Target, the transcriptional regulator MraZ from Lentisphaerota (possibly a single domain of it): MLAFCGIDRCLLDANGRLKFSPRVLEDFARCGSEVVLHCLPEGAIAVYPEEFYRQMRSAEPNPAEKVSQSMLYRSSLRRFGAWSRSEKISAQGRITIPQEYREQAGLKNGAVVVVGVEVGVEIWDRERWMEEQRTGMEHAREKGEREMASDLMVQEQKN

Starting design, an 86-residue minibinder: SREETPRERVIRLKMRFLWLLFVFPITDDEEELRYVMGELAEIRRGVREVYEENRGSLSREVLRAIVDLLRRVEYNMRRVERLLAR

Predicted complex (target, then binder):
């Protein structure tokens, strides 16, 4: 199932507000107006419908046991939780990104991109998005030679 | 308890995969990389089990979802392997 695909250019105003495009709003409307904001470690804001967030979280096996027995797991969850919060898309199709989240993600007011990522969107500073794509192009060239096994699996399914 | 359908299992495994990468982004930390690799292997095993246990009865939609998820899991396993090798 694909929702939330493509890329939009948007403006983040001085108060941290961003209005989503009609296409993105249609995707959110299918899931409700409640979302989770999360600061990604690469420096972007993920905005995911609360329903998808709950589904992802509930798919983790034995979370209580992992929390009690793994310092690594606890540390990762603590970082994730510290940079996640519930928000609501307004009737006008806007969200407000808190200042501390904007600072942590490197978002300045002005030009941003909104990227569909299947289960929600990611908001990136426009210039940093361009750098991320450049790095990804370098990795894709290197990886193309090593993905032959996966391509063979896909060809077998077509047969 | 109610038996989970193959489609429901693939969706749950996909959600587990997405959650893993949200909580543990792939970095240069060896301990984190080993944890992520182990979880990716578990997810791969689960997806392969759905295919094998239901061979011949899976819809095209579910087969595509299986292939797509396996490609994503294996891609990330290779990425982690490269980082561990350095």
């Amino acid at each position: 199932m694909l929702a939330f695909c493509g890329i939009d250019r948007c403006l983040l105003d001085a108060n941290g507000r961003l209005k989503f495009s009609p296409r993105v709003l249609e995707d959110f409307a299918r899931c409700g107006s409640e979302v989770v904001l999360h600061c990604l470690p690469e420096g972007a804001i993920a905005v995911y419908p609360e329903e998808f967030y709950r589904q992802m979280r509930s798919a983790e096996p034995n979370p209580a046991e992992k929390v009690s027995q793994s310092m690594l797991y606890r540390s990762s969850l603590r970082r994730f939780g510290a940079w996640s919060r519930s928000e609501k898309i307004s009737a006008q199709g806007r969200i407000t990104i808190p200042q501390e989240y904007r600072e942590q993600a490197g978002l300045k007011n002005g030009a941003v991109v909104v990227v569909g990522v299947e289960v929600g969107v990611e908001i990136w500073d426009r210039e940093r998005w361009m750098e991320e794509q450049r790095t990804g192009m370098e990795h894709a060239r290197e990886k193309g030679e090593r993905e032959m096994a996966s391509d063979l699996m896909v060809q077998e399914q077509k047969n | 308890s109610r038996e989970e359908t193959p489609r429901e299992r693939v969706i749950r495994l996909k959600m587990r995969f997405l959650w893993l990468l949200f909580v543990f982004p792939i970095t240069d930390d060896e301990e984190e990389l080993r944890y992520v690799m182990g979880e990716l292997a578990e997810i791969r095993r689960g997806v392969r089990e759905v295919y094998e246990e239901n061979r011949g009865s899976l819809s095209r939609e579910v087969l595509r979802a299986i292939v797509d998820l396996l490609r994503r899991v294996e891609y990330n396993m290779r990425r982690v392997e490269r980082l561990l090798a350095r």

The site is mostly helical. Binder helix 1 lays M15, L18, W19, F22 and V23 on a largely nonpolar patch that includes target Y48, M56, L77, F80 and V119. The following loop and helix 2 reach target L72, Y73 and K66, while binder K14 and R72 form salt bridges with target E118. All structures and effects here come from computational prediction, and none is confirmed by experiment. Edits always refer to the binder.

The first candidate pairs V67→Q with Y75→E, and predicted affinity holds level. Both sit in helix 3, where V67 has no steady contact and Y75 only grazes target K143. Neither replacement engages the target, so little seems to be at stake. The starting design stays.

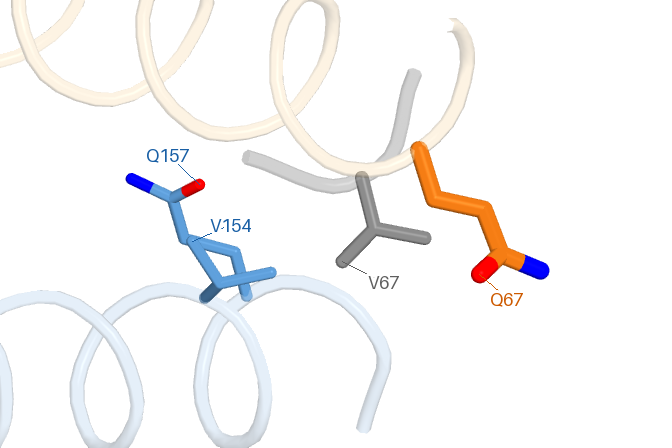
V67→Q near target V154 and Q157, with the old side chain gray, the new one orange and target residues blue. Only one of the repeated predictions is pictured each time, with dashes for its possible hydrogen bonds; the text follows the consensus of the predictions, so the two can differ.

With F24→L, E31→Y, E32→V and R72→Y, predicted affinity falls steeply. Originally, loop residue F24 rests on target L72, Y73 and S76, both helix 2 glutamates lie against target L72, and R72 pairs with target E118. Tyrosine cannot keep that salt bridge, but the candidate has no reliable pose and the blame cannot be divided.

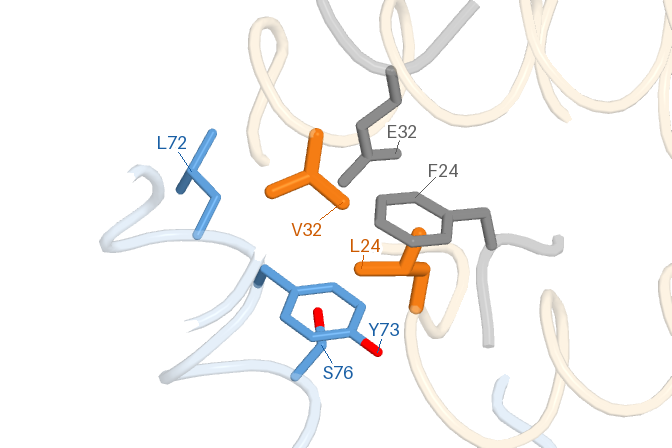
F24→L and E32→V beside target L72, Y73 and S76.

Y75→D alone leaves predicted affinity about the same. The faint touch on target K143 disappears and aspartate finds no partner, again suggesting that this ring contributes little. The edit is not kept.

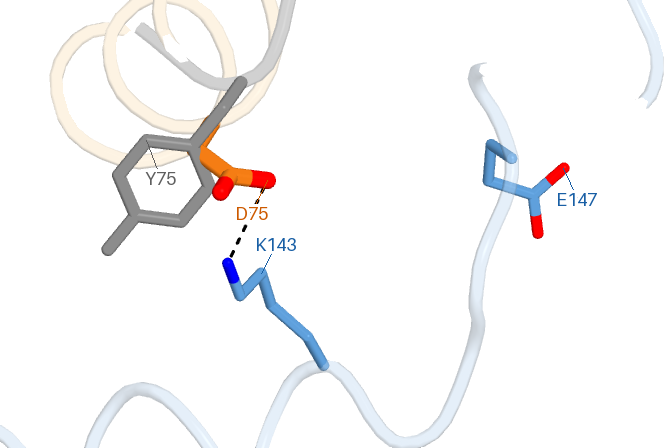
Y75→D near target K143 and E147.

Next come L18→Q and E74→K, with no real change in predicted affinity. In helix 1, glutamine packs against target M56 and V119 as leucine did, perhaps through its methylene groups. K74 in helix 3 merely brushes target M148. Neither edit carries forward.

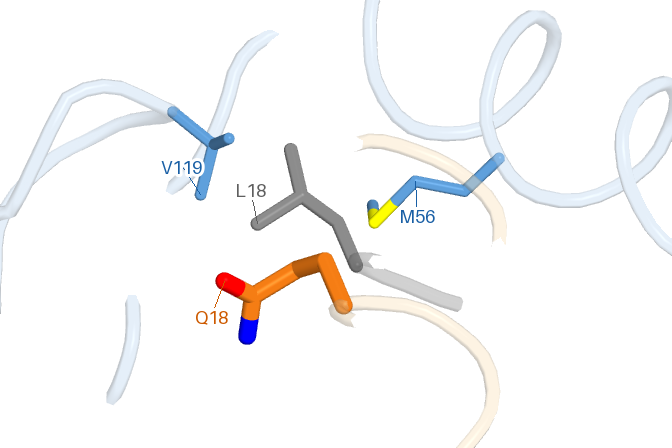
L18→Q beside target M56 and V119.

Predicted affinity falls for R16→K, F24→L, E32→S and R71→M. The binder takes a different pose, in which K16 lacks arginine's packing on target A59 and P61, and L24 retains only a light touch on target S76. S32 still meets target L72, and M71 newly reaches target G136 and M137. The lost packing may outweigh that gain, though no edit is isolated.

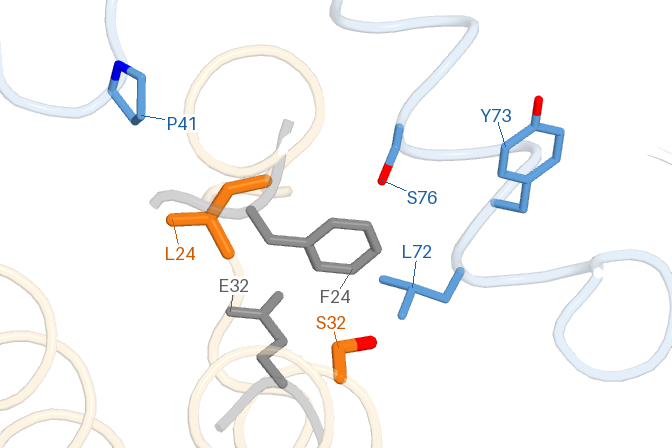
R16→K's companion edits F24→L and E32→S, with target P41, L72, Y73 and S76.

Combining F22→Q with F24→Y makes predicted affinity fall sharply, and no trustworthy pose emerges. F22 had packed on target Y48, M56 and F80, where a polar amide would plausibly be costly to bury. The hydroxyl added at position 24 could also matter.

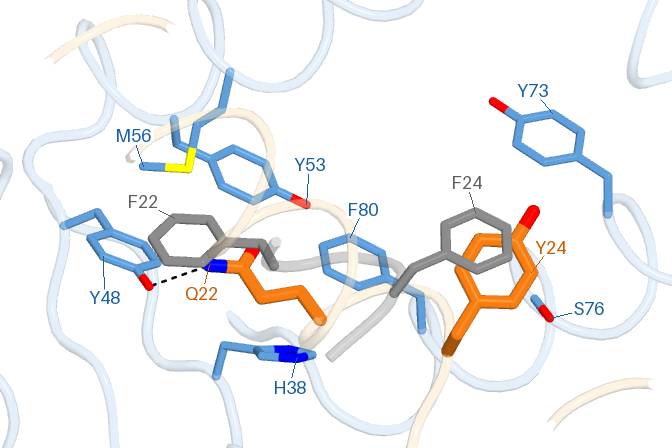
F22→Q and F24→Y among target H38, Y48, Y53, M56, Y73, S76 and F80.

M15→A, V23→A, E39→Y and R82→P also bring a large fall in predicted affinity. The alanines shorten side chains that covered target Q55 and M56 (from M15) and S76 and L77 (from V23). Tyrosine removes the helix 2 salt bridge to target K66, and proline may disrupt the end of helix 3. Without a dependable pose, all remain suspects.

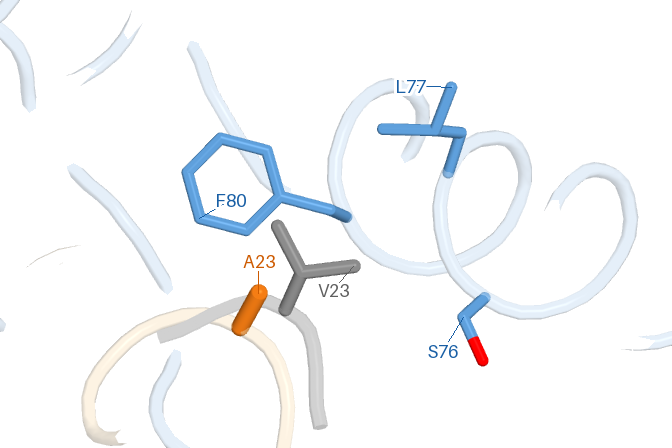
V23→A with target S76, L77 and F80, the variant laid onto the earlier design's pose.

For F24→M, E31→Q, Y51→W and E74→D, predicted affinity falls. In a changed pose, M24 lies on target P41 instead of L72, Y73 and S76, while Q31 stays on target L72. W51 in helix 2 gains packing on target E147 and M148 and a hydrogen bond to D151, but D74 approaches the like charge of target E145. New contacts elsewhere apparently do not make up for the original arrangement.

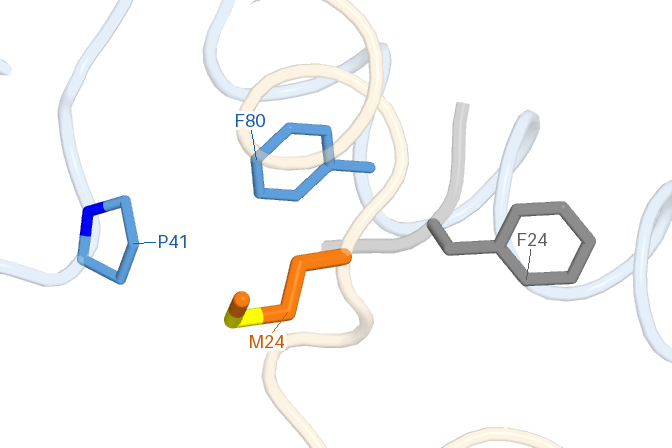
F24→M with target P41 and F80, the old binder laid onto the new pose.

R71→I on its own makes predicted affinity fall. The pose shifts, yet neither side chain at this helix 3 position touches the target steadily, so the contacts offer no explanation.

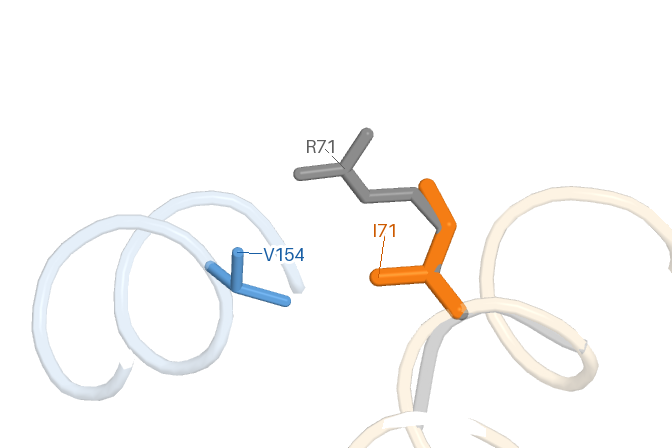
R71→I near target V154, the old binder laid onto the new pose.

The single edit F22→L makes predicted affinity rise strongly. Leucine keeps the packing on target Y48 and M56, though not on F80. A smaller side chain that is still nonpolar may let helix 1 seat more comfortably, with fit counting for more than bulk. This becomes the best design so far.

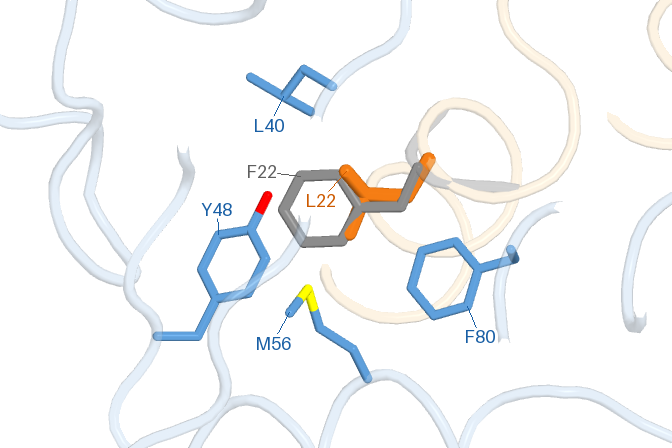
F22→L among target L40, Y48, M56 and F80.

On that design, E3→P leaves predicted affinity essentially unchanged. Position 3 lies in the N-terminal loop and has no steady contact either way. Binder Y35 loses its packing on target Y73 at no evident cost. The edit is set aside.

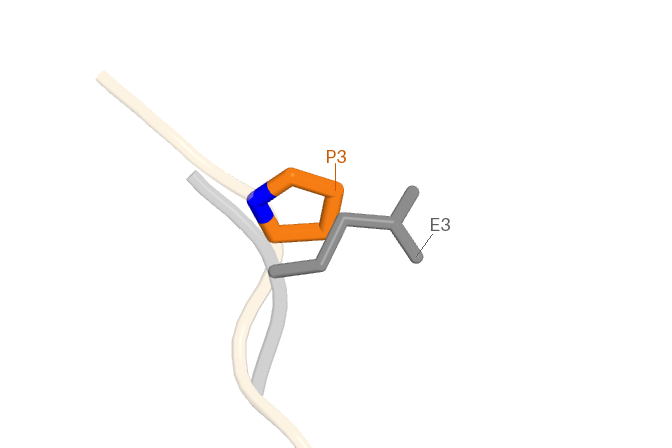
E3→P, with no target residue close enough to draw.

Predicted affinity falls with R12→Q, D68→E, R71→K and R78→P. Position 12 in helix 1 skims target A59 before and after, and the other positions, all in helix 3, make no steady contact. The pose shifts and binder L22 leaves target M56. Proline within a helix could distort the scaffold, although R71 is also replaced again.

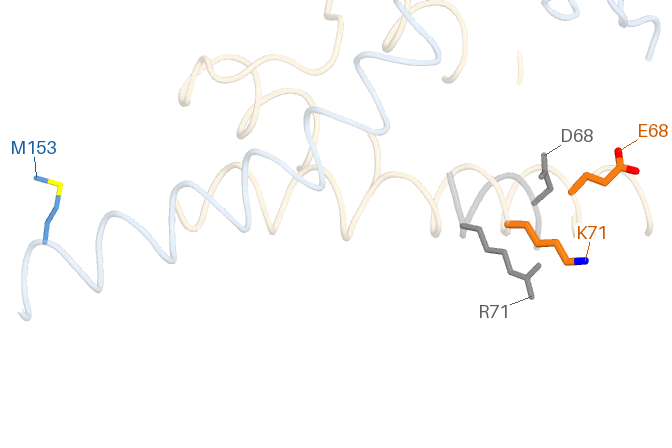
R71→K and D68→E near target M153.

The set K14→L, L21→A, E39→P and Y75→G makes predicted affinity fall a long way. L14 still touches target E118 but cannot pair with its charge, P39 gives up target K66, and G75 loses the hydrogen bond and packing that Y75 makes with target K143 in the best design so far. Position 21 has no steady contact. As the pose shifts, binder L22 trades target M56 for H38, and the links from Y35 to target K66 and from R72 to target E118 break. Lost polar anchors and helices weakened by proline and glycine are both plausible causes.

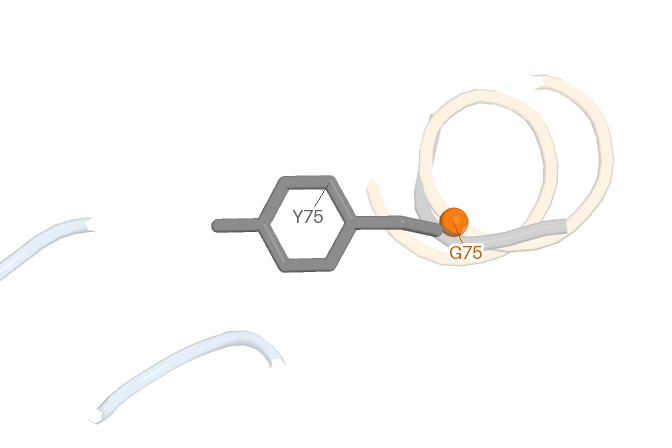
Y75→G, the old binder laid onto the new pose, with no target residue close enough to draw.

F24→H with L33→A gives a steep fall in predicted affinity and no credible pose. Histidine puts a more polar ring where F24 met target L72, Y73 and S76. L33 in helix 2 has no steady target contact, but may support the binder's own fold. The pair cannot show which edit is responsible.

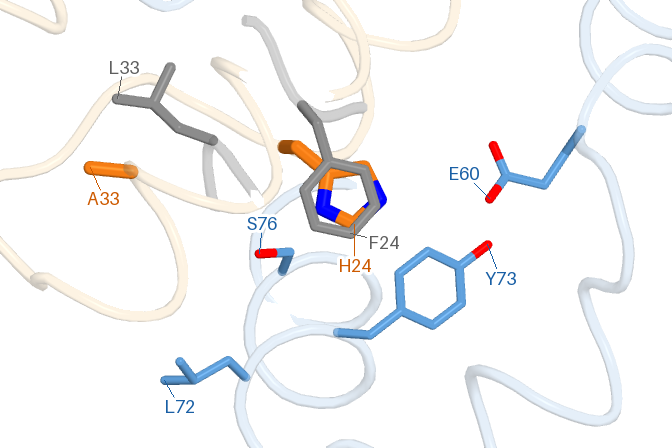
F24→H and L33→A with target E60, L72, Y73 and S76.

With R16→W and R48→K, predicted affinity rises. Arginine packed on target A59 and P61 but brought its positive charge close to K66. Tryptophan removes that repulsion and spreads across target A59, E60 and P61. Binder W19 and Y35 gain hydrogen bonds to target E60, while L22 loses target M56 and Y35 loses target Y73. Position 48 in helix 2 has no steady contact, making W16 the likelier contributor, though it is not tested alone. Both edits join the best design so far.

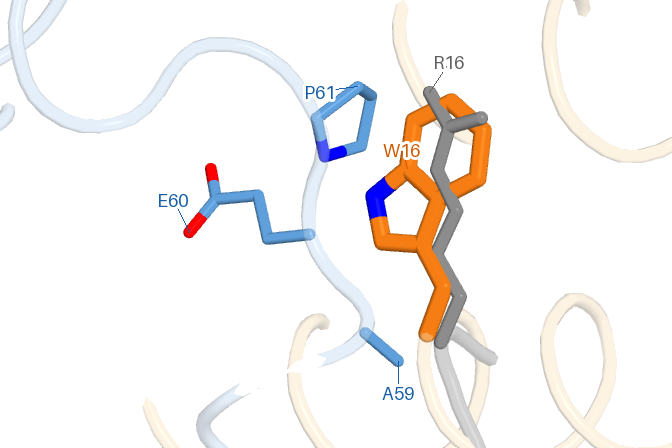
R16→W beside target A59, E60 and P61.

E81→A follows, and predicted affinity falls. This helix 3 position has no steady contact in either form. The pose shifts, for reasons the contacts do not reveal.

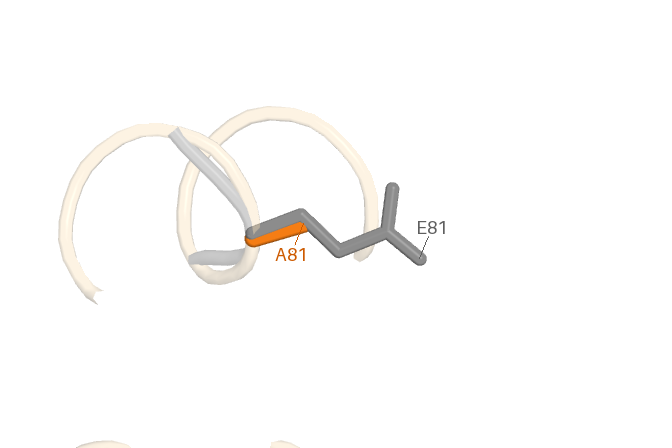
E81→A, the old binder laid onto the new pose, with no target residue close enough to draw.

For W16→Q and E39→W, predicted affinity falls heavily, leaving no reliable pose. The edits remove both the broad ring on target A59, E60 and P61 and the salt bridge to target K66. Either loss could matter, and relieving E39's repulsion from target E60 evidently does not rescue the pair.

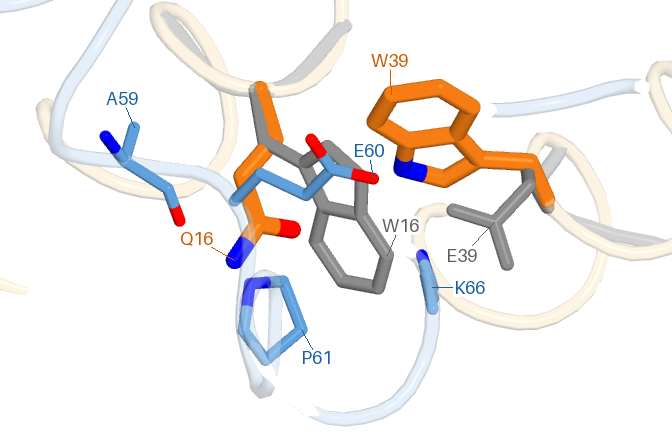
E39→W and W16→Q with target A59, E60, P61 and K66, the variant laid onto the earlier design's pose.

L18→F, F24→H, E32→I and V80→A together make predicted affinity rise, and all are kept. F18 retains target M56 and V119 and extends to E118. H24 lets go of target L72, keeps Y73 and S76, and adds a hydrogen bond to S76. I32 gives up glutamate's salt bridge to target R79 and only grazes L72, while position 80 in helix 3 makes no steady contact. The larger ring and new hydrogen bond are plausible gains, but neither is isolated. Histidine can clearly be accommodated at 24, so its earlier poor showing may reflect L33→A or the different background.

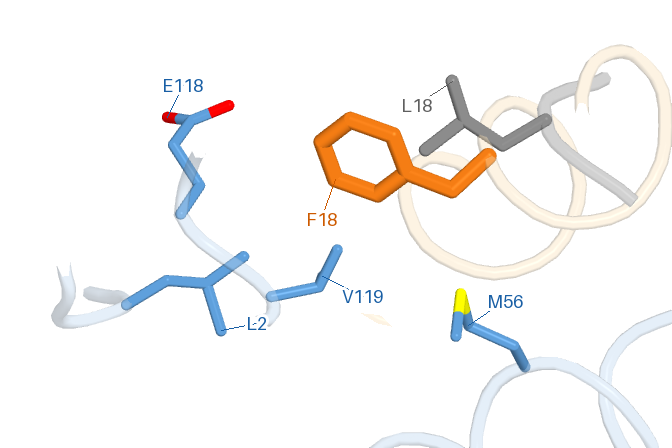
L18→F beside target L2, M56, E118 and V119.

This candidate is the best overall, with a confidently modelled interface and predicted affinity far above the start. It carries R16→W, L18→F, F22→L, F24→H, E32→I, R48→K and V80→A.

Final design: SREETPRERVIRLKMWFFWLLLVHPITDDEEILRYVMGELAEIRRGVKEVYEENRGSLSREVLRAIVDLLRRVEYNMRRAERLLAR

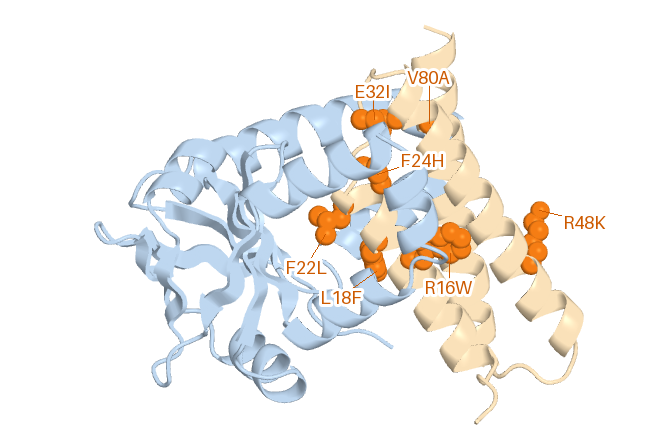
The final complex, target pale blue and binder pale orange, with side chains that differ from the start as orange spheres.

The predictions favor a binder whose first helix presents a well-fitted nonpolar face. M15, F18 and W19 gather around target M56, V23 meets target S76, L77 and F80, and W16 covers target A59 to P61. Position 22, against target Y48 and F80, gives the clearest preference: leucine over phenylalanine. At 24, the favored designs place a ring on target Y73 and S76, either phenylalanine or a hydrogen-bonding histidine. Around this core they keep positive K14 and R72 for target E118, negative E39 for target K66, and hydrogen bonds from W19 and Y35 to target E60.

The predictions argue against prolines within helices, trimming the nonpolar face to alanine and removing those salt bridges, although that evidence comes from combined edits. They also discourage treating positions without contacts as free to change, since replacing R71 or E81 alone lowers predicted affinity.